The chemical problem at this site on the DUF504 domain-containing protein was that a binder had to cover greasy side chains, acidic and basic groups, and exposed backbone all at once. Burying a polar group costs it its water, so it generally needs a partner in return. The binder here was a nanobody.

Target sequence: METKFELIEKELIENLYFPTEQVLEELKDRTQLKAELERAQVLGNVEHAKIKIYFEDAVSKKVVDTTVWGVTDQEIILKKGVTIPIHRIYKIV

Starting nanobody: QVQLVESGGGLVQAGGSLRLSCTASGRTFIIKYLAWFRQAPGKEREFLATVKWSDGKAYYMDSVKGRFTISRDKGKNTVYLQMDSLKPEDTAVYYCTALLYGGNPFGYWGQGTQVTVSS

Backbone model:
Amino acid sequence: METKFELIEKELIENLYFPTEQVLEELKDRTQLKAELERAQVLGNVEHAKIKIYFEDAVSKKVVDTTVWGVTDQEIILKKGVTIPIHRIYKIV
Amino acid sequence: QVQLVESGGGLVQAGGSLRLSCTASGRTFIIKYLAWFRQAPGKEREFLATVKWSDGKAYYMDSVKGRFTISRDKGKNTVYLQMDSLKPEDTAVYYCTALLYGGNPFGYWGQGTQVTVSS
């Protein structure tokens, strides 16, 4: 069965609630994701590149297409100061 | 729940430095990150830097890395932005803001402080 991620506009992310559990259970996958996010920040800062961020809030799996401005130990920072907790991110493209 | 007040803006020549301060009051124990954003005329507000309140670790937008330094003093409930090697393109209103535990987006904004860099 194919899992669908529904498109969300970045302005609506502030209305989402995020559970505490991690969506990537294996450390190696979380480590790889973190490295990819840091690369995406550089591309977003230098080239203003948009990426697709696949994540899950309390309700459903979602995708947003936007620029990553910052990456902390626990959050990614998007345009307008909107954040997504890293533990809820599956992948970026 | 949290109030933020910026200070330290002003006029400076290109190549110069300024230090901005932002003092937090109210329920400061719920702050996860404090951050600086800026807004130039006719442009969207943009992220510059953030510091994690609990441990002081700093994170920067790449365009200001190496020129700007964010830091915090928990005893004074204050976050700082040291800006060095300023360019005319850094001219903007600078805003302090907070991300709270359980919150999204960065909310609780100060009034802003004007920084003007002349050539």

All structures and changes in binding described here were predicted, not measured. Numbering runs sequentially along each chain and follows no antibody scheme. Every edit was to the binder, and each mutant was built on and compared with the working design, meaning the best one so far.

The first mutant was Y33->K + P105->R. In CDR1, Y33 had hydrogen-bonded to target T72 and D73 and rested against T72 and E75; in CDR3, P105 had leaned on target E14 and V82. With these edits, contact with the target was predicted to strengthen, and this became the working design. K33 formed a salt bridge with target E75 and a hydrogen bond to Q74, while the binder's K32 lost those same interactions. R105 kept the proline's contacts, added target G81, paired with E14 and bonded to the K80 backbone. Cations beside carboxylates plausibly helped, though neither edit could be credited alone.

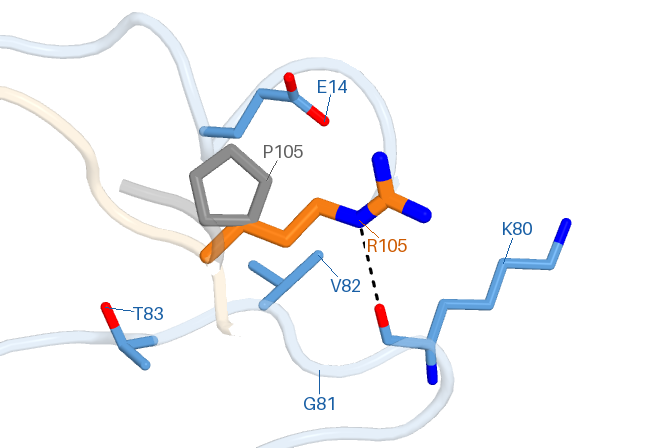
P105->R, with the old side chain gray, the new one orange, and target E14, K80, G81, V82 and T83 blue. Each close-up shows one of several predicted models, with close polar atoms joined by dashes; the description keeps to bonds found in a majority of the models.

Next came K33->A + F106->K. K33 had engaged target Q74 and E75, while F106 in CDR3 had lain on target I77, G81 and T83, with a backbone hydrogen bond to G81. The binder's predicted hold loosened drastically. No reliable pose emerged, but removing a salt bridge and putting a charge on a largely nonpolar patch could both have hurt.

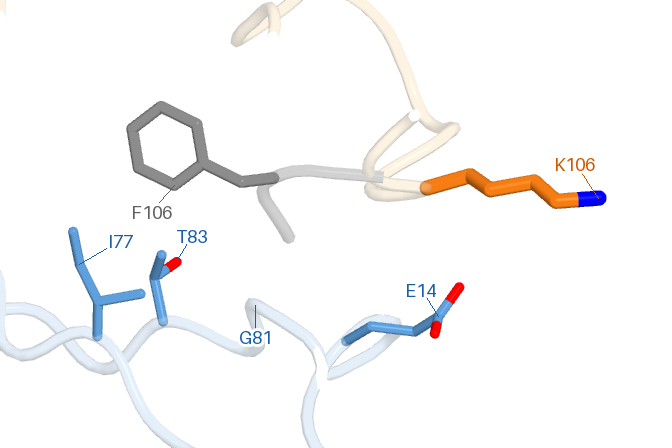
F106->K laid onto the earlier pose, near target I77, G81 and T83.

K33->R + L99->R + R105->Y replaced the partners of target E75 and E14, along with a CDR3 leucine that had no steady contact in the working design. This binder was expected to bind far less avidly. The complex could not be modelled with confidence. Tyrosine could not supply the charge of R105, but either new arginine might also have contributed.

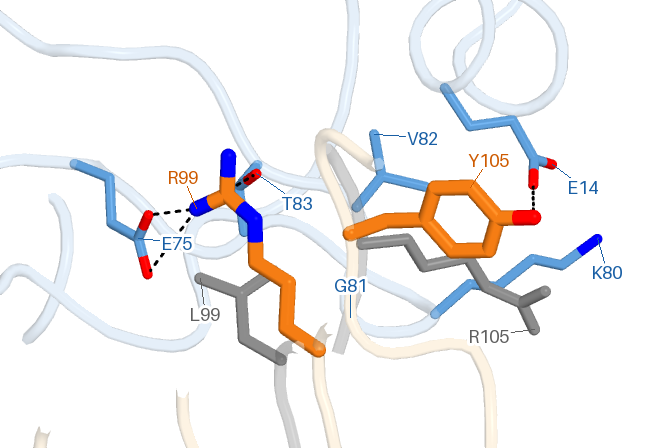
R105->Y and L99->R near target E14, E75, V82 and T83.

G103->I + N104->M changed neighbours in CDR3. G103 had only grazed target E14. N104 had bonded through its side chain to the backbone of target I13, E14 and L16, through its backbone to E14 and T83, and had packed against E14 and F18. Predicted contact persisted essentially unchanged, so the edits were not kept. I103 remained peripheral. M104 lost the side-chain bonds but kept the backbone ones and the packing, and reached target P85. Added nonpolar contact may have offset the lost polar bonds.

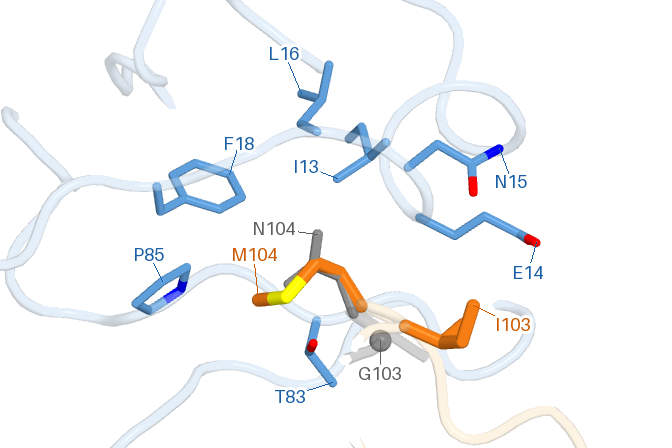
N104->M and G103->I near target I13, E14, L16, F18 and P85.

K52->N + N104->D altered a CDR2 lysine that brushed target Q74 and the asparagine bonded to target I13, E14 and L16. The modelled hold loosened sharply. N52 gained a hydrogen bond to target D73, but D104 retained only F18 and T83. Aspartate has nearly the shape of asparagine but lacks its donor NH2, so it was probably a poor match for backbone carbonyls and the acidic E14.

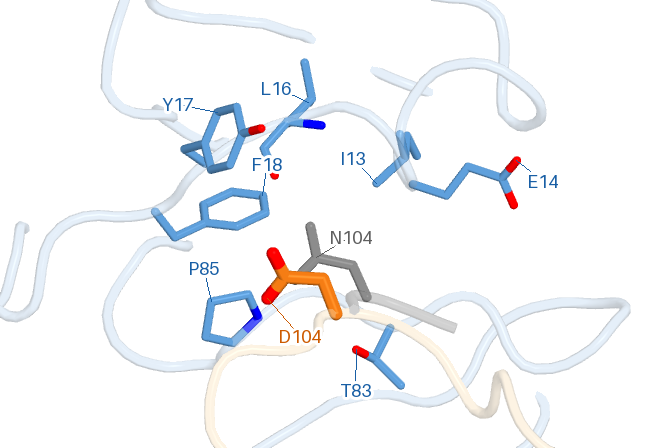
N104->D near target I13, E14, L16, F18 and T83.

N104->K + R105->W + F106->D rewrote the stretch that had contacted target I13, E14 and L16 on one side and I77, G81 and T83 on the other. The binder was predicted to bind much less avidly. It had no dependable pose, and with an amide, a cation and an aromatic ring all replaced, no single cause could be identified.

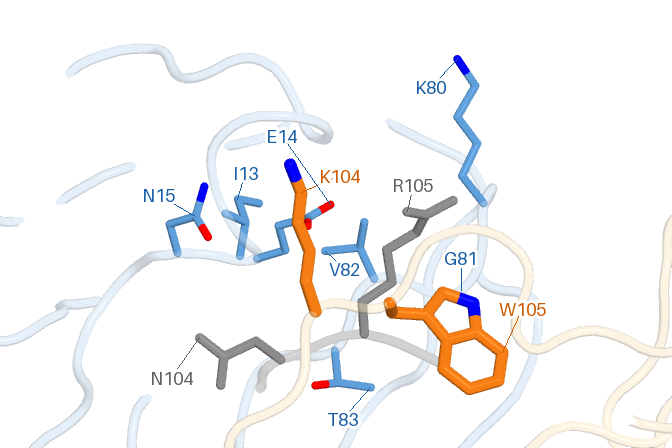
N104->K and R105->W laid onto the earlier pose, near target E14, G81 and T83.

T50->Y + Y59->S edited CDR2, where T50 had scarcely reached target T72 and Y59 had lain against T72 and D73. Contact was computed to strengthen, and both edits joined the working design. Y50 now packed on target T72, and both Y50 and S59 hydrogen-bonded to D73. The pair effectively moved a ring from one position to another, and the small serine may have left room for both hydroxyls to reach the carboxylate.

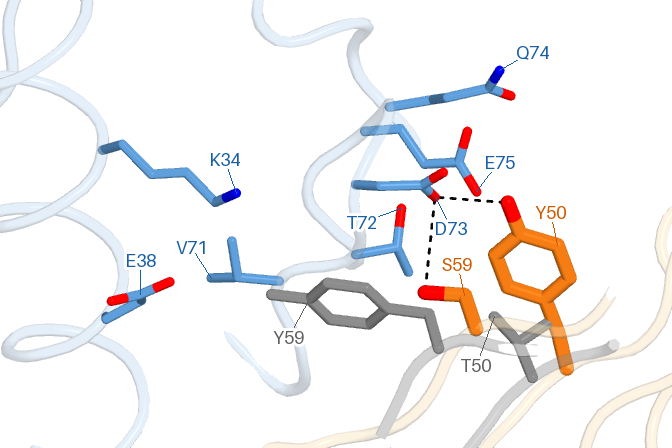
Y59->S and T50->Y near target T72, D73, Q74 and E75.

N104->Y + F106->H replaced the amide bonded to the target backbone around E14 and the ring resting on target I77, G81 and T83. The predicted hold became far looser. No trustworthy pose was found. Tyrosine may have been too bulky at 104, or histidine too polar at 106.

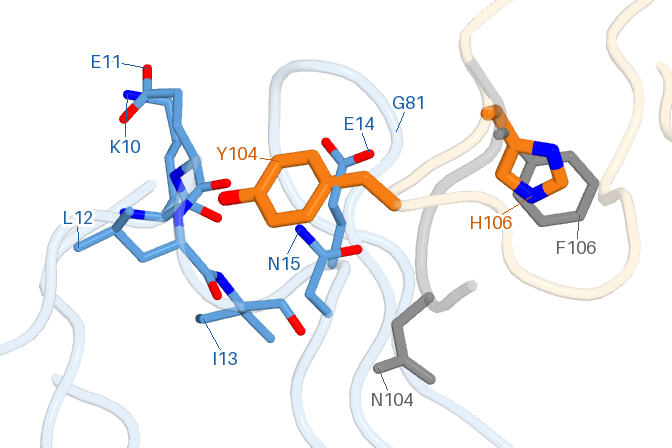
N104->Y and F106->H laid onto the earlier pose, near target I13, E14 and G81.

N104->V + R105->W changed two partners of target E14, one bonded to its backbone and the other to its carboxylate. This binder was expected to bind far less avidly. Its placement was too uncertain to read contacts from, though valine has no side-chain donor and tryptophan no charge to replace what was removed.

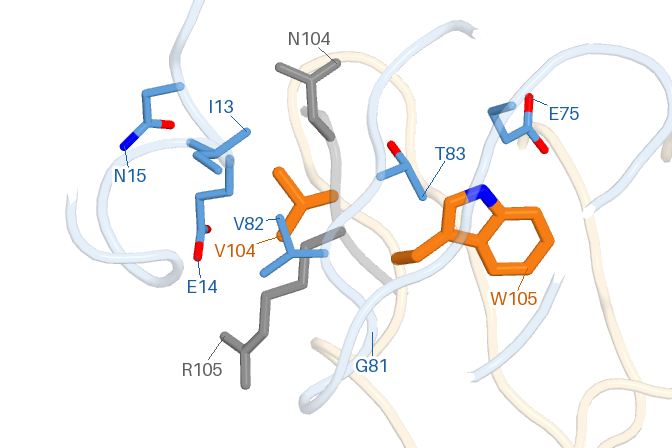
N104->V and R105->W laid onto the earlier pose, near target E14, V82 and T83.

I30->G + L99->R + G103->S changed positions that had been doing little: I30 in CDR1 and L99 had no stable contact, and G103 skimmed target E14. Predicted contact strengthened, and all three edits entered the working design. R99 made a salt bridge with target E75 and a hydrogen bond to T83, S103 bonded to E14, and G30 stayed off the interface. The new polar contacts were the likeliest source of the gain. L99->R had also appeared in an unfavorable combination, a reminder that a mutant's result need not apply to each of its edits.

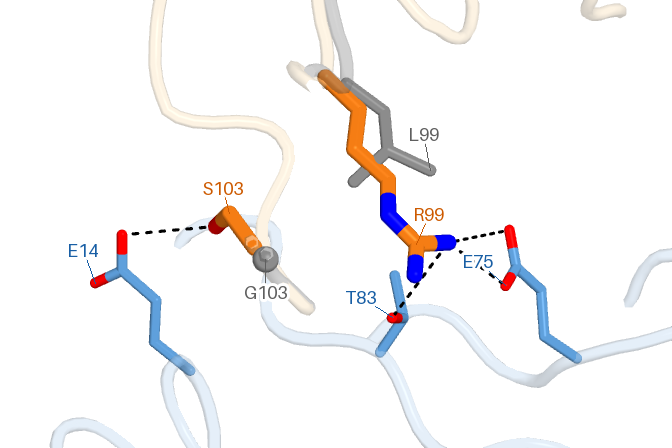
L99->R and G103->S near target E14, E75 and T83.

Y50->V + S103->N + N104->K replaced side chains that had hydrogen-bonded to target D73, to E14, and to the backbone around E14, respectively. The modelled hold loosened. V50 still touched target T72 but could not bond to D73, and N103 hardly met E14. K104 kept its backbone bonds to T83 and lay against E14 without forming a salt bridge. A nearby opposite charge apparently did not make up for the lost hydrogen bonds.

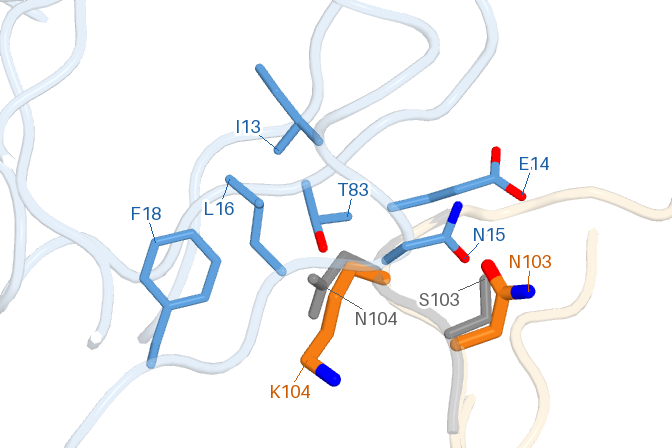
N104->K and S103->N near target I13, E14, L16 and T83.

S59->T + S103->K + N104->T changed the serines bonded to target D73 and E14, plus the asparagine beside target I13, E14 and L16. The binder was predicted to bind less avidly. T59 packed on target T72 instead of bonding to D73, and Y50 lost its D73 bond too. K103 found no steady partner, while T104 bonded only to E14 and T83. Threonine's failure to reproduce either serine's or asparagine's bonds suggested that geometry mattered as well as polarity.

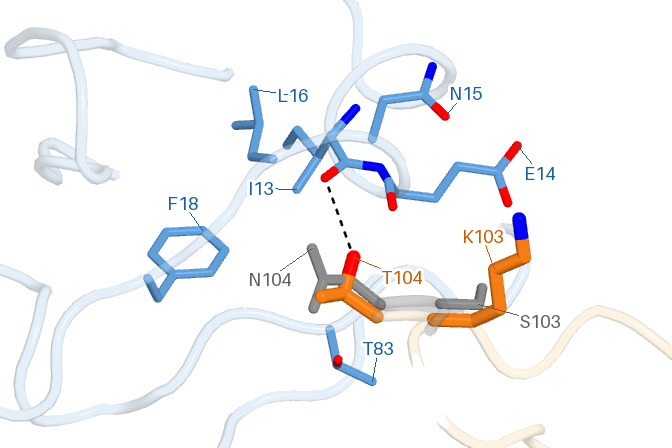
N104->T and S103->K near target I13, E14, L16 and T83.

Y50->T + S103->Q + R105->Y replaced the tyrosine on target T72 and D73 and two side chains bonded to target E14. Contact was computed to weaken greatly. T50 barely reached T72, Q103 made no lasting contact, and Y105 lay on target E14 and V82 without the salt bridge or the K80 bond. Losing polar contacts at both acidic residues probably added up.

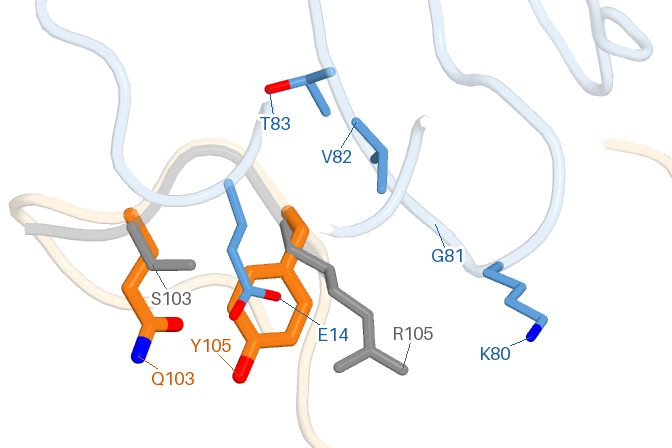
R105->Y and S103->Q near target E14, K80, G81 and V82.

Y50->D + F106->L removed two rings, one on target T72 and D73, the other on I77, G81 and T83. The predicted hold loosened. D50 made little contact and put a negative charge near an acidic region; the K33 salt bridge to target E75 and the S59 bond to D73 also disappeared. L106 kept target I77 and G81 but not T83, so leucine seemed only a partial substitute.

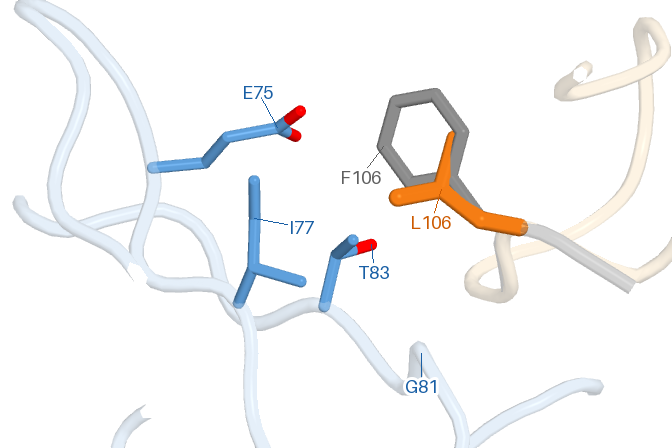
F106->L near target E75, I77, G81 and T83.

K33->H + N104->Q + R105->W changed the cations paired with target E75 and E14 and the amide bonded to target I13, E14 and L16. This binder was expected to bind less avidly. H33 only brushed E75, and the longer Q104 directed its side-chain bonds to target T83. W105 preserved the packing and the K80 bond but not the salt bridge, and S103 let go of E14. The loss of both ion pairs was a plausible cause.

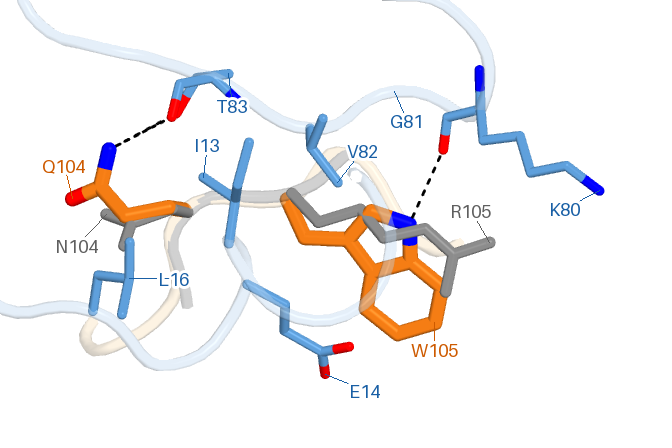
N104->Q and R105->W near target I13, E14, K80 and T83.

S103->L + F106->L replaced the hydroxyl bonded to target E14 and the ring on target I77, G81 and T83. Predicted contact weakened severely. L103 merely grazed target E14 and N15, L106 again missed T83, and S59 lost its bond to D73. Since isoleucine at 103 had been tolerated in an earlier combination, these contacts did not fully explain so large a drop.

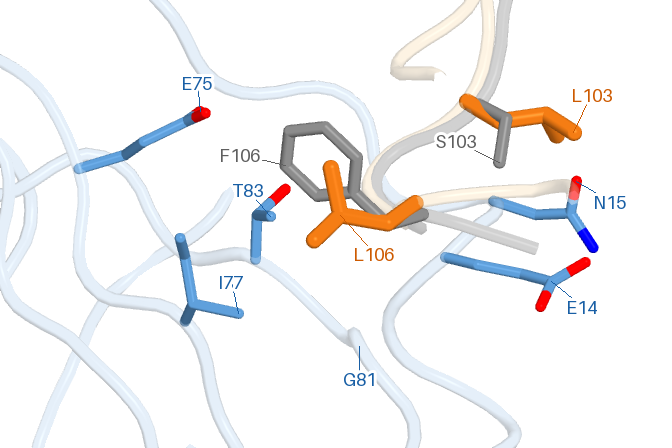
F106->L and S103->L near target E14, N15, I77 and G81.

S103->P + N104->G + R105->S changed three consecutive residues that had all bonded to target E14. The modelled hold loosened dramatically. P103 packed against E14, G104 kept only backbone bonds, and S105 offered a hydrogen bond in place of the salt bridge. F106 also lost its packing on target G81. Backbone pairing apparently could not compensate for the missing side chains.

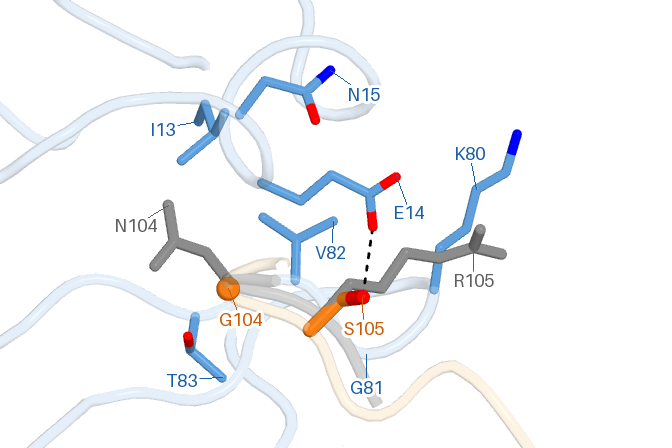
N104->G and R105->S near target I13, E14, K80 and T83.

R99->N + R105->K + F106->Q replaced the arginines paired with target E75 and E14 and the ring covering target I77. The binder was predicted to bind far less avidly. No credible pose was obtained. Lysine preserved the charge at 105, but the other edits removed a cation and a nonpolar surface, leaving its adequacy unresolved.

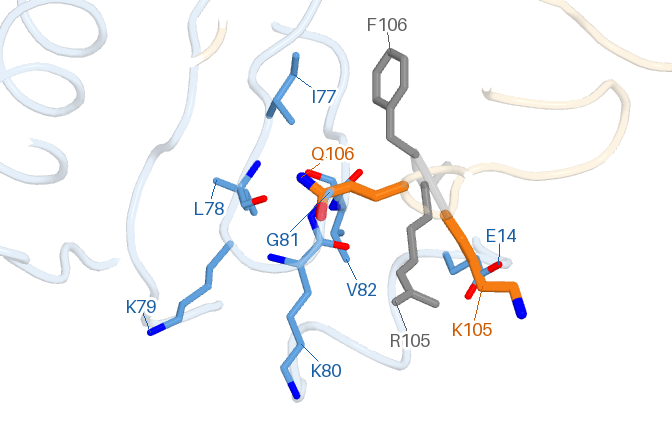
F106->Q and R105->K laid onto the earlier pose, near target E14, I77 and G81.

The best design overall carried I30->G + Y33->K + T50->Y + Y59->S + L99->R + G103->S + P105->R. It was predicted to bind far better than the starting nanobody, with a confidently modelled interface.

Final sequence: QVQLVESGGGLVQAGGSLRLSCTASGRTFGIKKLAWFRQAPGKEREFLAYVKWSDGKASYMDSVKGRFTISRDKGKNTVYLQMDSLKPEDTAVYYCTARLYGSNRFGYWGQGTQVTVSS

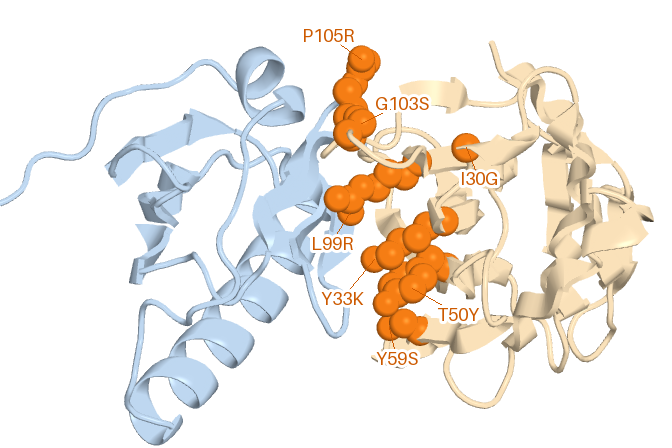
The final complex, with the target pale blue, the binder pale orange, and side chains that differ from the start as orange spheres.

The predictions favored a binder that answered the target's acidic residues with well-placed cations and hydroxyls: K33 and R99 for target E75, R105 and S103 for target E14, and Y50 and S59 for target D73. They favored keeping N104 against the target backbone at I13, E14 and L16, with methionine a possible alternative, and F106 over target I77, G81 and T83. The unedited framework contributed too, with F37, F47 and W109 around target W69 and I77, and E44 paired with target K79.

The predictions disfavored mutants with acids at binder positions 50, 104 or 106, smaller or polar replacements for F106, and uncharged replacements for K33 or R105. Because every mutant combined edits, these preferences remained inferences about the individual positions.